The target is YtxJ, a bacillithiol system redox-active protein from a Rhodothermaceae bacterium: MSYRSIDSTDGLQDALDQSQSEPIVLFKHSNTCDLSAMARQEMVTIDIPVFELVVQTARPLSNHIEAHFGIRHESPQVILLSEGKAIFNASHRGVTADNIHSAVSPLLAS

The starting binder is a 122-residue nanobody, numbered sequentially along its chain: QVQLQESGGGLVQPGGSLRLSCSASGSISNFYIMGWYRQALGKQRELVANINIRGRIDYIDSVKGRFTISRDNAKNMVYLQMNSLKPEDTAVYFCNARRLRVRKSEPSGDYWGQGTQVTVSS

Predicted complex (target, then binder):
Amino acid sequence: MSYRSIDSTDGLQDALDQSQSEPIVLFKHSNTCDLSAMARQEMVTIDIPVFELVVQTARPLSNHIEAHFGIRHESPQVILLSEGKAIFNASHRGVTADNIHSAVSPLLAS
Amino acid sequence: QVQLQESGGGLVQPGGSLRLSCSASGSISNFYIMGWYRQALGKQRELVANINIRGRIDYIDSVKGRFTISRDNAKNMVYLQMNSLKPEDTAVYFCNARRLRVRKSEPSGDYWGQGTQVTVSS
Repeated sequence: MSYRSIDSTDGLQDALDQSQSEPIVLFKHSNTCDLSAMARQEMVTIDIPVFELVVQTARPLSNHIEAHFGIRHESPQVILLSEGKAIFNASHRGVTADNIHSAVSPLLAS
Repeated sequence: QVQLQESGGGLVQPGGSLRLSCSASGSISNFYIMGWYRQALGKQRELVANINIRGRIDYIDSVKGRFTISRDNAKNMVYLQMNSLKPEDTAVYFCNARRLRVRKSEPSGDYWGQGTQVTVSS
């Protein structure tokens, strides 16, 4: 399990590479709002690897993620990656451990 | 309660082959990742090979082309076929299996075997 800050496309590539072996979460948040603080409290409780970025200090990376996956930027926002692909995303109050659990469940079926 | 048991280790000459097996006992059958790690005397434990439940395989460079990992999900088995063995492959080999655990409050899903010795010596 890991919880790691990223601020560059190199960090995103590490997340994409790790997603080939196991699901991972990209987590965008703002350090200036209560919704982001609540979302972060949810994210520290999960055991799936989390790659977080603070939008205020990693704006170019945030924009790149939006363009790369075709997922409109929101904050807070999670994007669940598996095999290099976004398989789930949620924003604002949807950033919860329960929603990530539900999104991961299909991957547990063999 | 999950227990991992390795077998198949031993003494072999350079160029020889060994096949390691690892069985998982217990009620849990859906390990997302299974794999092999090794620890040589005086070194840290290192990954050798992983295989996830969907068939994605990763090897360290030094064993590519010589080692083959496979798994039998129905039997909760993982195997490591080791060909063209070299003295630098000498180590204790550990089986590892991981459930995909979503919440930290859930029981641990990371399990290790006790290890099996592989010695490659002329």

The target's site comprises the stretches Q20 to P23 and V44 to I48, the loop residue E83, and a helical face running from A97 to L108, followed by A109 and S110. All structures and binding outcomes here come from computation, and none from experiment. Each round alters the working design, the best so far.

## Round 1: I53V and R101Q

In the starting binder, I53 of CDR2 rests against target S110, and R101 of CDR3 forms a salt bridge with target D47. With I53V and R101Q, predicted affinity stands far below that of the starting design, and no reliable pose emerges. Glutamine lacks the charge to pair with aspartate, but the shorter valine could also be responsible.

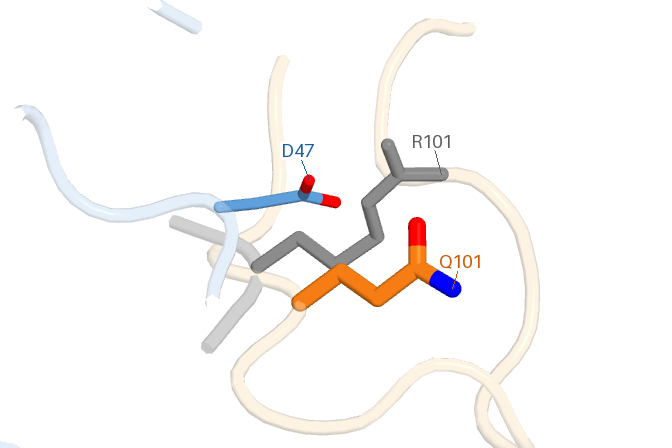
R101Q beside target D47, with the old side chain gray, the new one orange and the target blue. Each close-up shows one of several predicted models, with close polar atoms joined by dashes; only those that persist from model to model count as bonds in the text.

## Round 2: Y32M

Y32 of CDR1 lies against target E22 and P23. Y32M is predicted to weaken binding greatly, leaving the binder's placement uncertain. Flat rings stack well on proline, and flexible methionine may be a poor substitute.

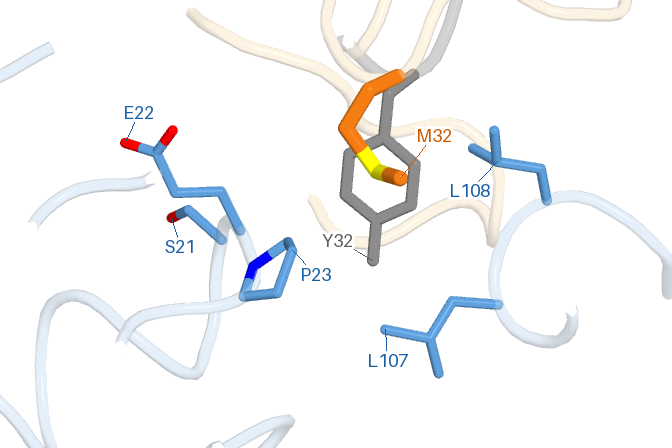
Y32M near target E22 and P23.

## Round 3: E106T

E106 of CDR3 only grazes target H101. With E106T, the modelled association seems to deteriorate sharply, and no dependable complex is found. So light a contact hardly explains this, though glutamate's charge or reach may matter.

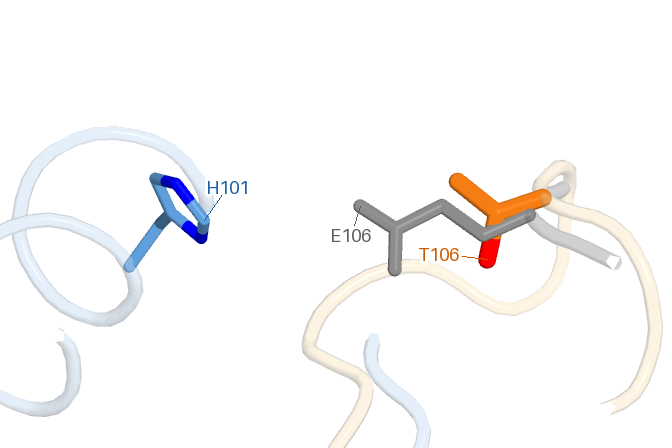
E106T near target H101.

## Round 4: N52T

N52 of CDR2 hydrogen-bonds to the backbone of target S21. Carrying N52T, the binder is predicted to underperform the working design by a wide margin. It has no convincing pose, perhaps because threonine cannot place a donor where asparagine does.

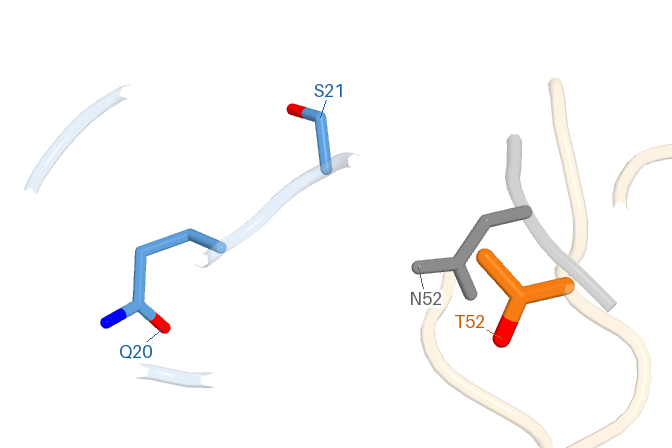
N52T beside target Q20 and S21.

## Round 5: R56Y

R56 of CDR2 leans on target Q20. All told, the R56Y variant is predicted to bind more strongly, and it becomes the working design. Tyrosine covers both Q20 and S21 of the target. Binder N52 gains a hydrogen bond to the Q20 backbone, while binder D58 loses its bond to S21. A broad ring probably fits these uncharged residues better than a mobile, charged chain.

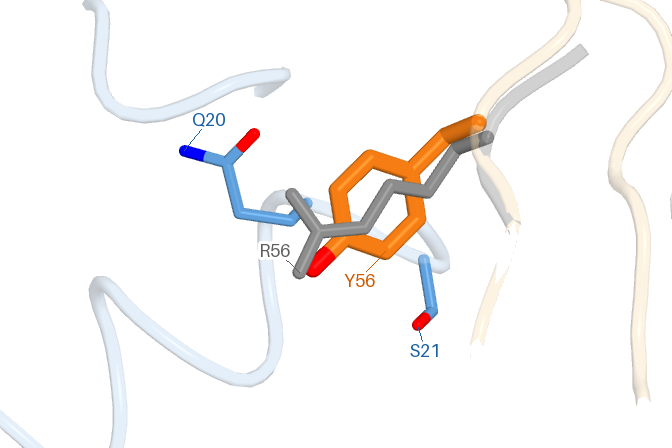
R56Y beside target Q20 and S21.

## Round 6: Y56N and V102F

Y56 covers target Q20 and S21. V102 of CDR3 pairs backbone to backbone with target D47 and nestles among target I48, H101 and V104. After Y56N and V102F, computed affinity stands below that of the working design.

Asparagine turns to hydrogen-bond with target E83. Phenylalanine keeps the backbone pairing and meets target I46, I48, A97, I100 and H101, while binder R103 leaves target A97. Either the missing tyrosine or the added bulk could be the cost.

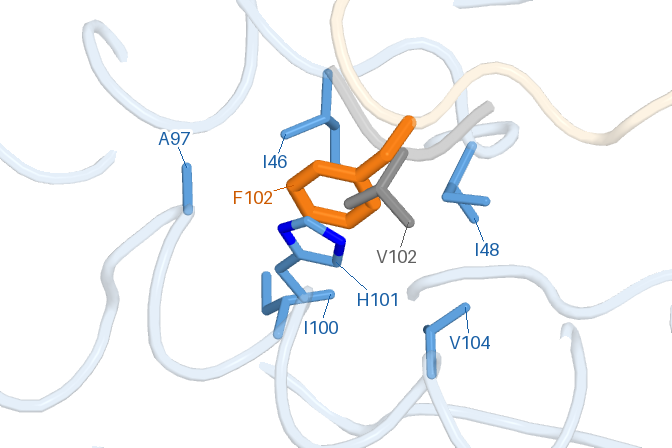
V102F among target I46, I48, A97, I100, H101 and V104.

## Round 7: N52Q

N52 now bonds to the backbone of target Q20 and S21. N52Q weakens predicted binding severely, and no trustworthy pose results. Glutamine keeps the amide but is one carbon longer. Together with N52T, this suggests that the position needs asparagine's particular geometry.

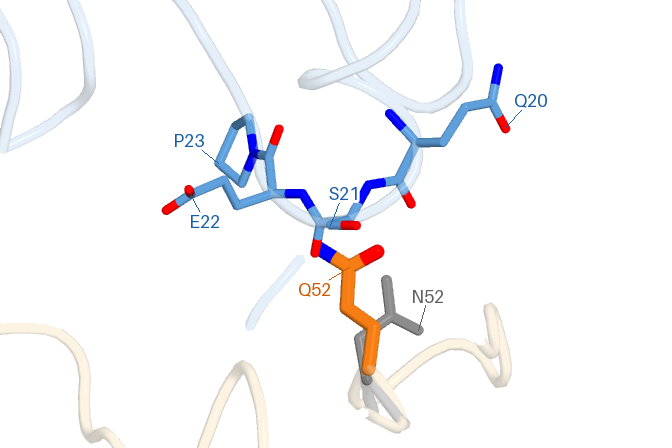
N52Q, overlaid on the earlier design's pose, near target Q20 to P23.

## Round 8: Y32F and R99T

Y32 touches target E22, P23 and L107, whereas R99 of CDR3 has no lasting contact with the target. With Y32F and R99T, the predicted association seems to improve, and both replacements are carried forward.

Phenylalanine stays on E22 and P23 without L107, threonine makes no persistent contact, and binder N52 loses its bond to target Q20. The hydroxyl at position 32 appears dispensable, but the contacts do not explain the gain, and neither replacement can be credited alone.

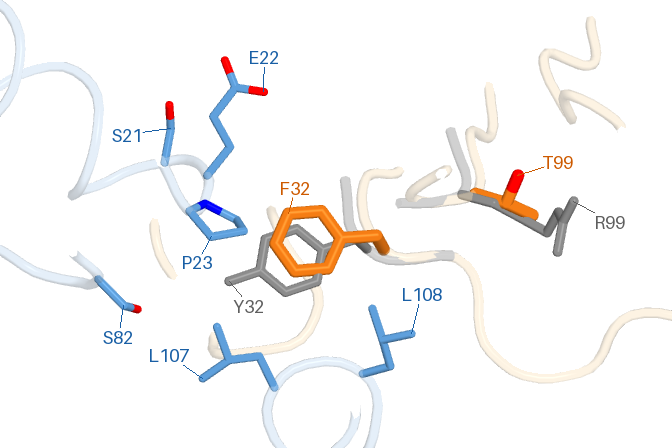
Y32F and R99T, with target S21, E22, P23, L107 and L108.

## Round 9: V102L

V102 still pairs with the backbone of target D47 and touches target I48, H101 and V104. The binder carrying V102L falls far short of the working design in predicted binding.

Leucine keeps these contacts and adds a backbone hydrogen bond to H101. Binder R103 shifts onto H101, no longer lying against target A97 and D98. The larger side chain may nudge the loop out of place, although the contacts alone would not suggest so large a loss.

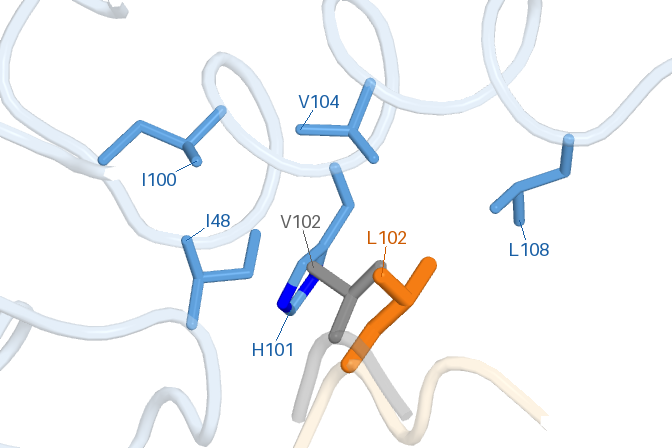
V102L among target I48, I100, H101, V104 and L108.

## Round 10: R101V and R103K

In CDR3, R101 forms a salt bridge with target D47, and R103 forms one with target D98 while touching target A97. The variant with R101V and R103K is expected to bind much more weakly, and its placement is unresolved. Valine has no charge, and lysine keeps the charge without arginine's broad hydrogen-bonding group. Losing R101 is the common thread with round 1, though neither round isolates it.

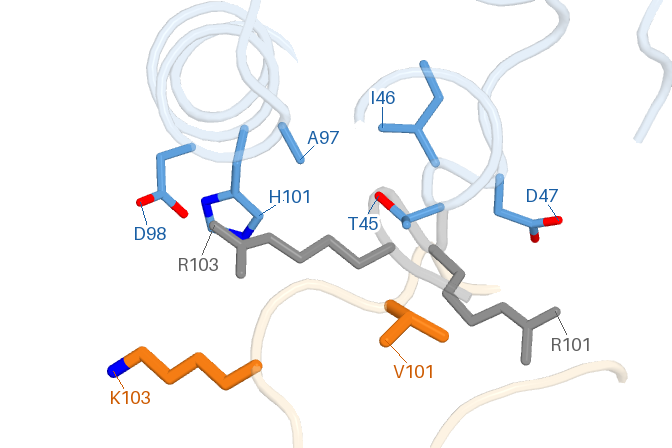
R101V and R103K, overlaid on the earlier design's pose, near target D47, A97 and D98.

## Round 11: I53E

I53 rests on target S110, at the end of the chain. Predicted affinity after I53E stands far below that of the working design, with no credible pose. A carboxylate is probably unwelcome near target L107 and L108, where a branched hydrocarbon sat before.

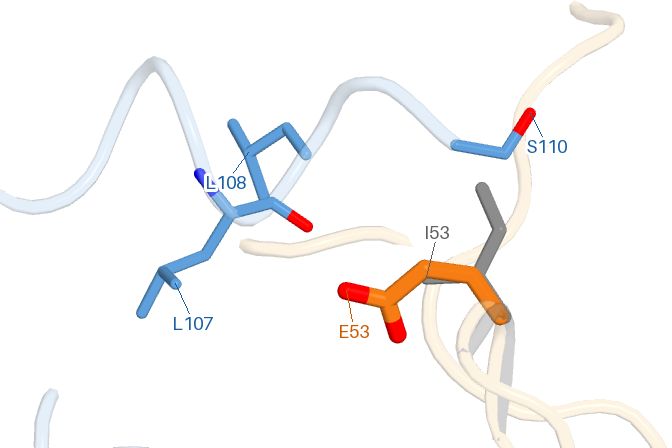
I53E, overlaid on the earlier design's pose, near target L107, L108 and S110.

## Round 12: I33F

I33 of CDR1 makes no consistent contact with the target. I33F improves predicted binding greatly and joins the working design. The ring reaches target S21 and E22, binder F32 gains target L108, and binder L100 takes over target I48 from binder V102. Phenylalanine probably fills a gap that isoleucine leaves open.

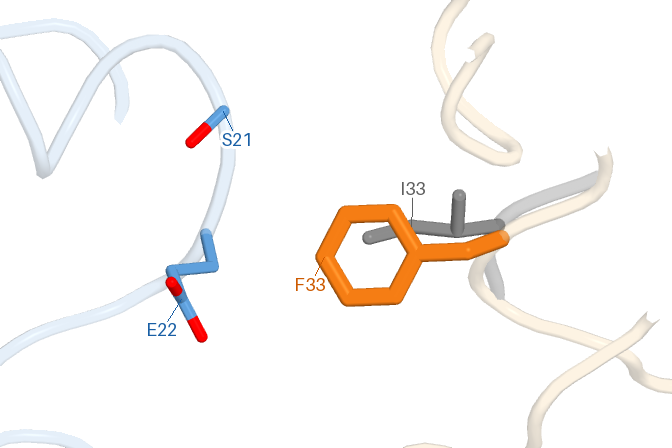
I33F beside target S21 and E22.

## Round 13: V102N

V102 now touches target H101 and V104 and retains its backbone pairing with target D47. With V102N, the computed association seems to deteriorate drastically, and the binder has no well-defined pose. Asparagine is close to valine in size, so a polar amide in largely nonpolar surroundings is the likely problem.

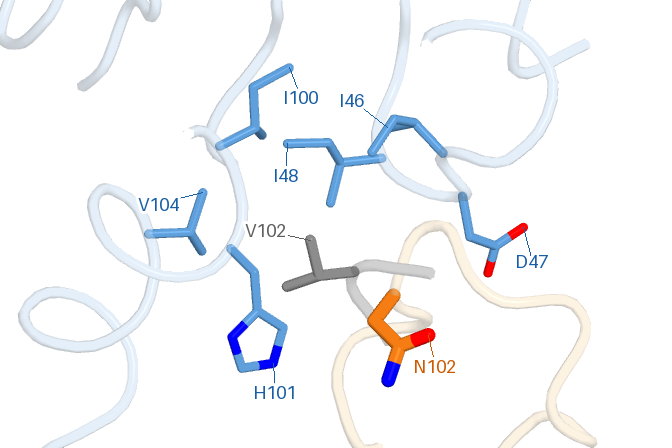
V102N, overlaid on the earlier design's pose, near target D47, I48, H101 and V104.

## Round 14: I53T

I53 remains against target S110. Carrying I53T, the binder is predicted to underperform the working design. Threonine loses S110 and merely brushes target L107. It keeps the branching, which suggests that isoleucine's length or nonpolar character is what counts.

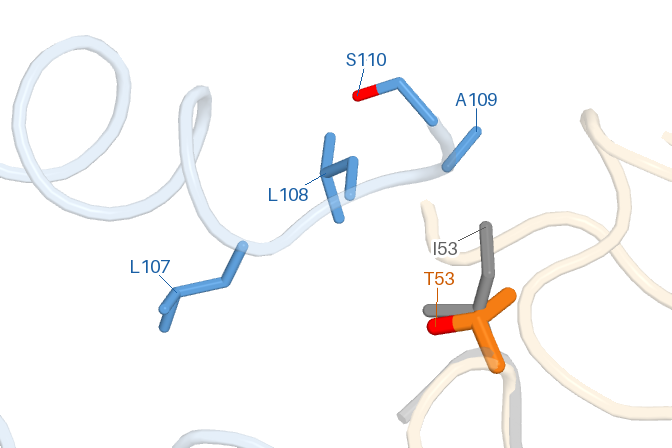
I53T near target L107 to S110.

## Round 15: F33M

F33 lies across target S21 and E22. Overall, the F33M variant is predicted to bind more weakly. Methionine only skims S21, although binder F32 now reaches that residue. Since isoleucine also makes little contact here, the ring's shape seems to matter more than hydrophobicity alone.

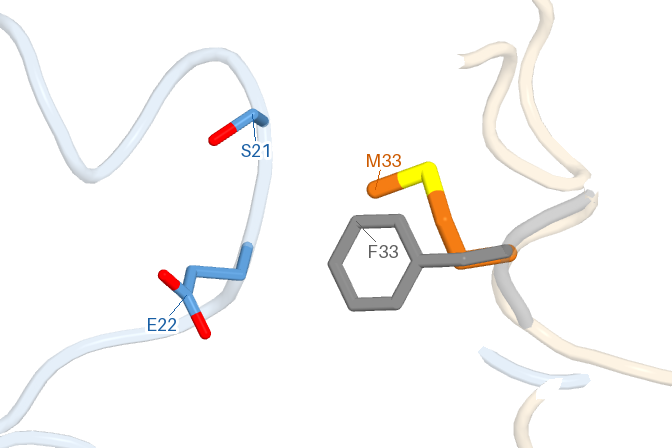
F33M beside target S21 and E22.

## Round 16: L100F and R103L

L100 of CDR3 sits against target P23, I48 and L108, and R103 forms its salt bridge with target D98. After L100F and R103L, predicted affinity is about level with that of the working design, which stays unchanged.

Phenylalanine adds target E22 and V104, while leucine trades the salt bridge for contact with target A97 and H101. Binder I53 gains target L108, and binder V102 regains target I48. Extra packing may offset the lost charge pair, or both replacements may be nearly neutral.

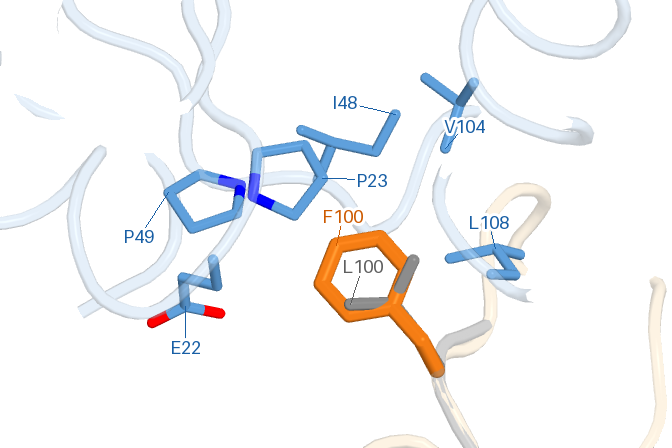
L100F among target E22, P23, I48, V104 and L108.

## Round 17: E106H

E106 now hydrogen-bonds to target H101. E106H is predicted to weaken binding considerably. The new histidine holds no stable contact, and binder L100 loses target I48. As with threonine, the likely deficit is a carboxylate able to reach H101.

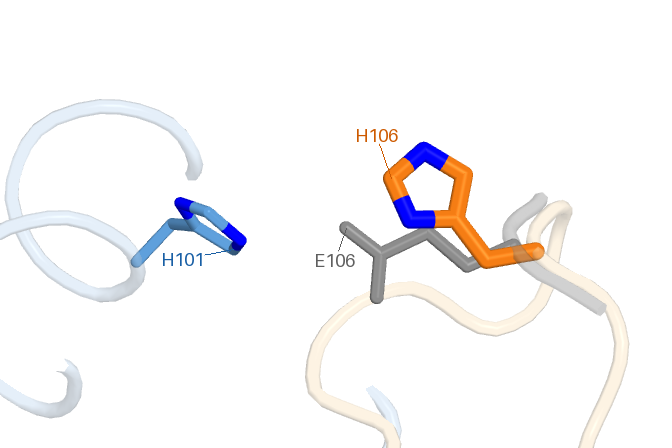
E106H near target H101.

## Round 18: Y56V

Y56 still covers target Q20 and S21. With Y56V, the modelled association seems to deteriorate. Valine scarcely reaches either residue, and a new contact between binder V102 and target I100 does not compensate. A broad ring again appears to suit this surface.

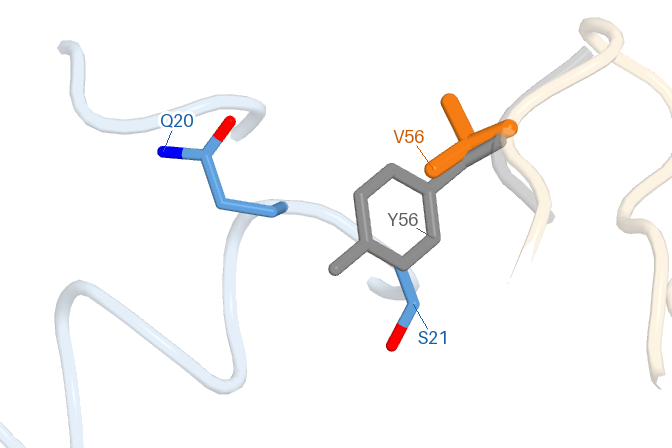
Y56V beside target Q20 and S21.

## What the target favors

The best design carries Y32F, I33F, R56Y and R99T. It has a confidently modelled interface and is predicted to bind far better than the start: QVQLQESGGGLVQPGGSLRLSCSASGSISNFFFMGWYRQALGKQRELVANINIRGYIDYIDSVKGRFTISRDNAKNMVYLQMNSLKPEDTAVYFCNARTLRVRKSEPSGDYWGQGTQVTVSS

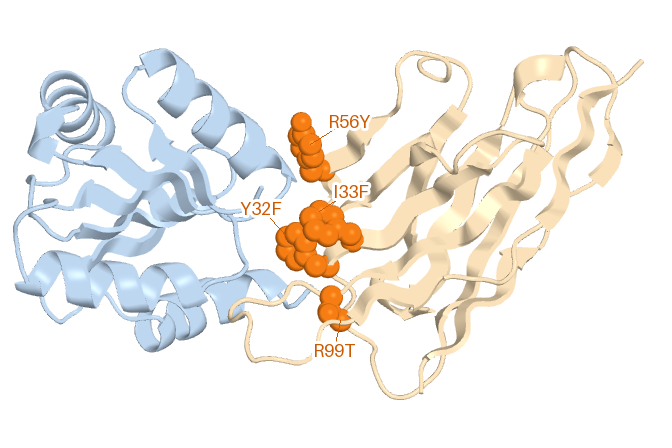
The final complex, with the target pale blue, the binder pale orange and the changed side chains as orange spheres.

Along target Q20 to P23, the predictions favor aromatic rings at binder positions 32, 33 and 56, with N52 bonding to the target backbone. They also favor isoleucine at binder position 53, against target S110.

In CDR3, the favored arrangement has a nonpolar residue at position 100 against target P23, I48 and L108, a compact valine at 102, and E106 reaching target H101. Binder V102 and K104 pair with the backbone of target D47 and T45, respectively. Binder R101 forms a salt bridge with target D47, as R54 does with target E83, although R54 and K104 are never varied. The bridge from binder R103 to target D98 appears replaceable, at least alongside L100F.

The predictions argue against methionine at binder positions 32 and 33, small side chains at 56, polar ones at 53, and larger or polar ones at 102. They also disfavor replacing N52 or E106 and, less certainly, removing the charge of R101.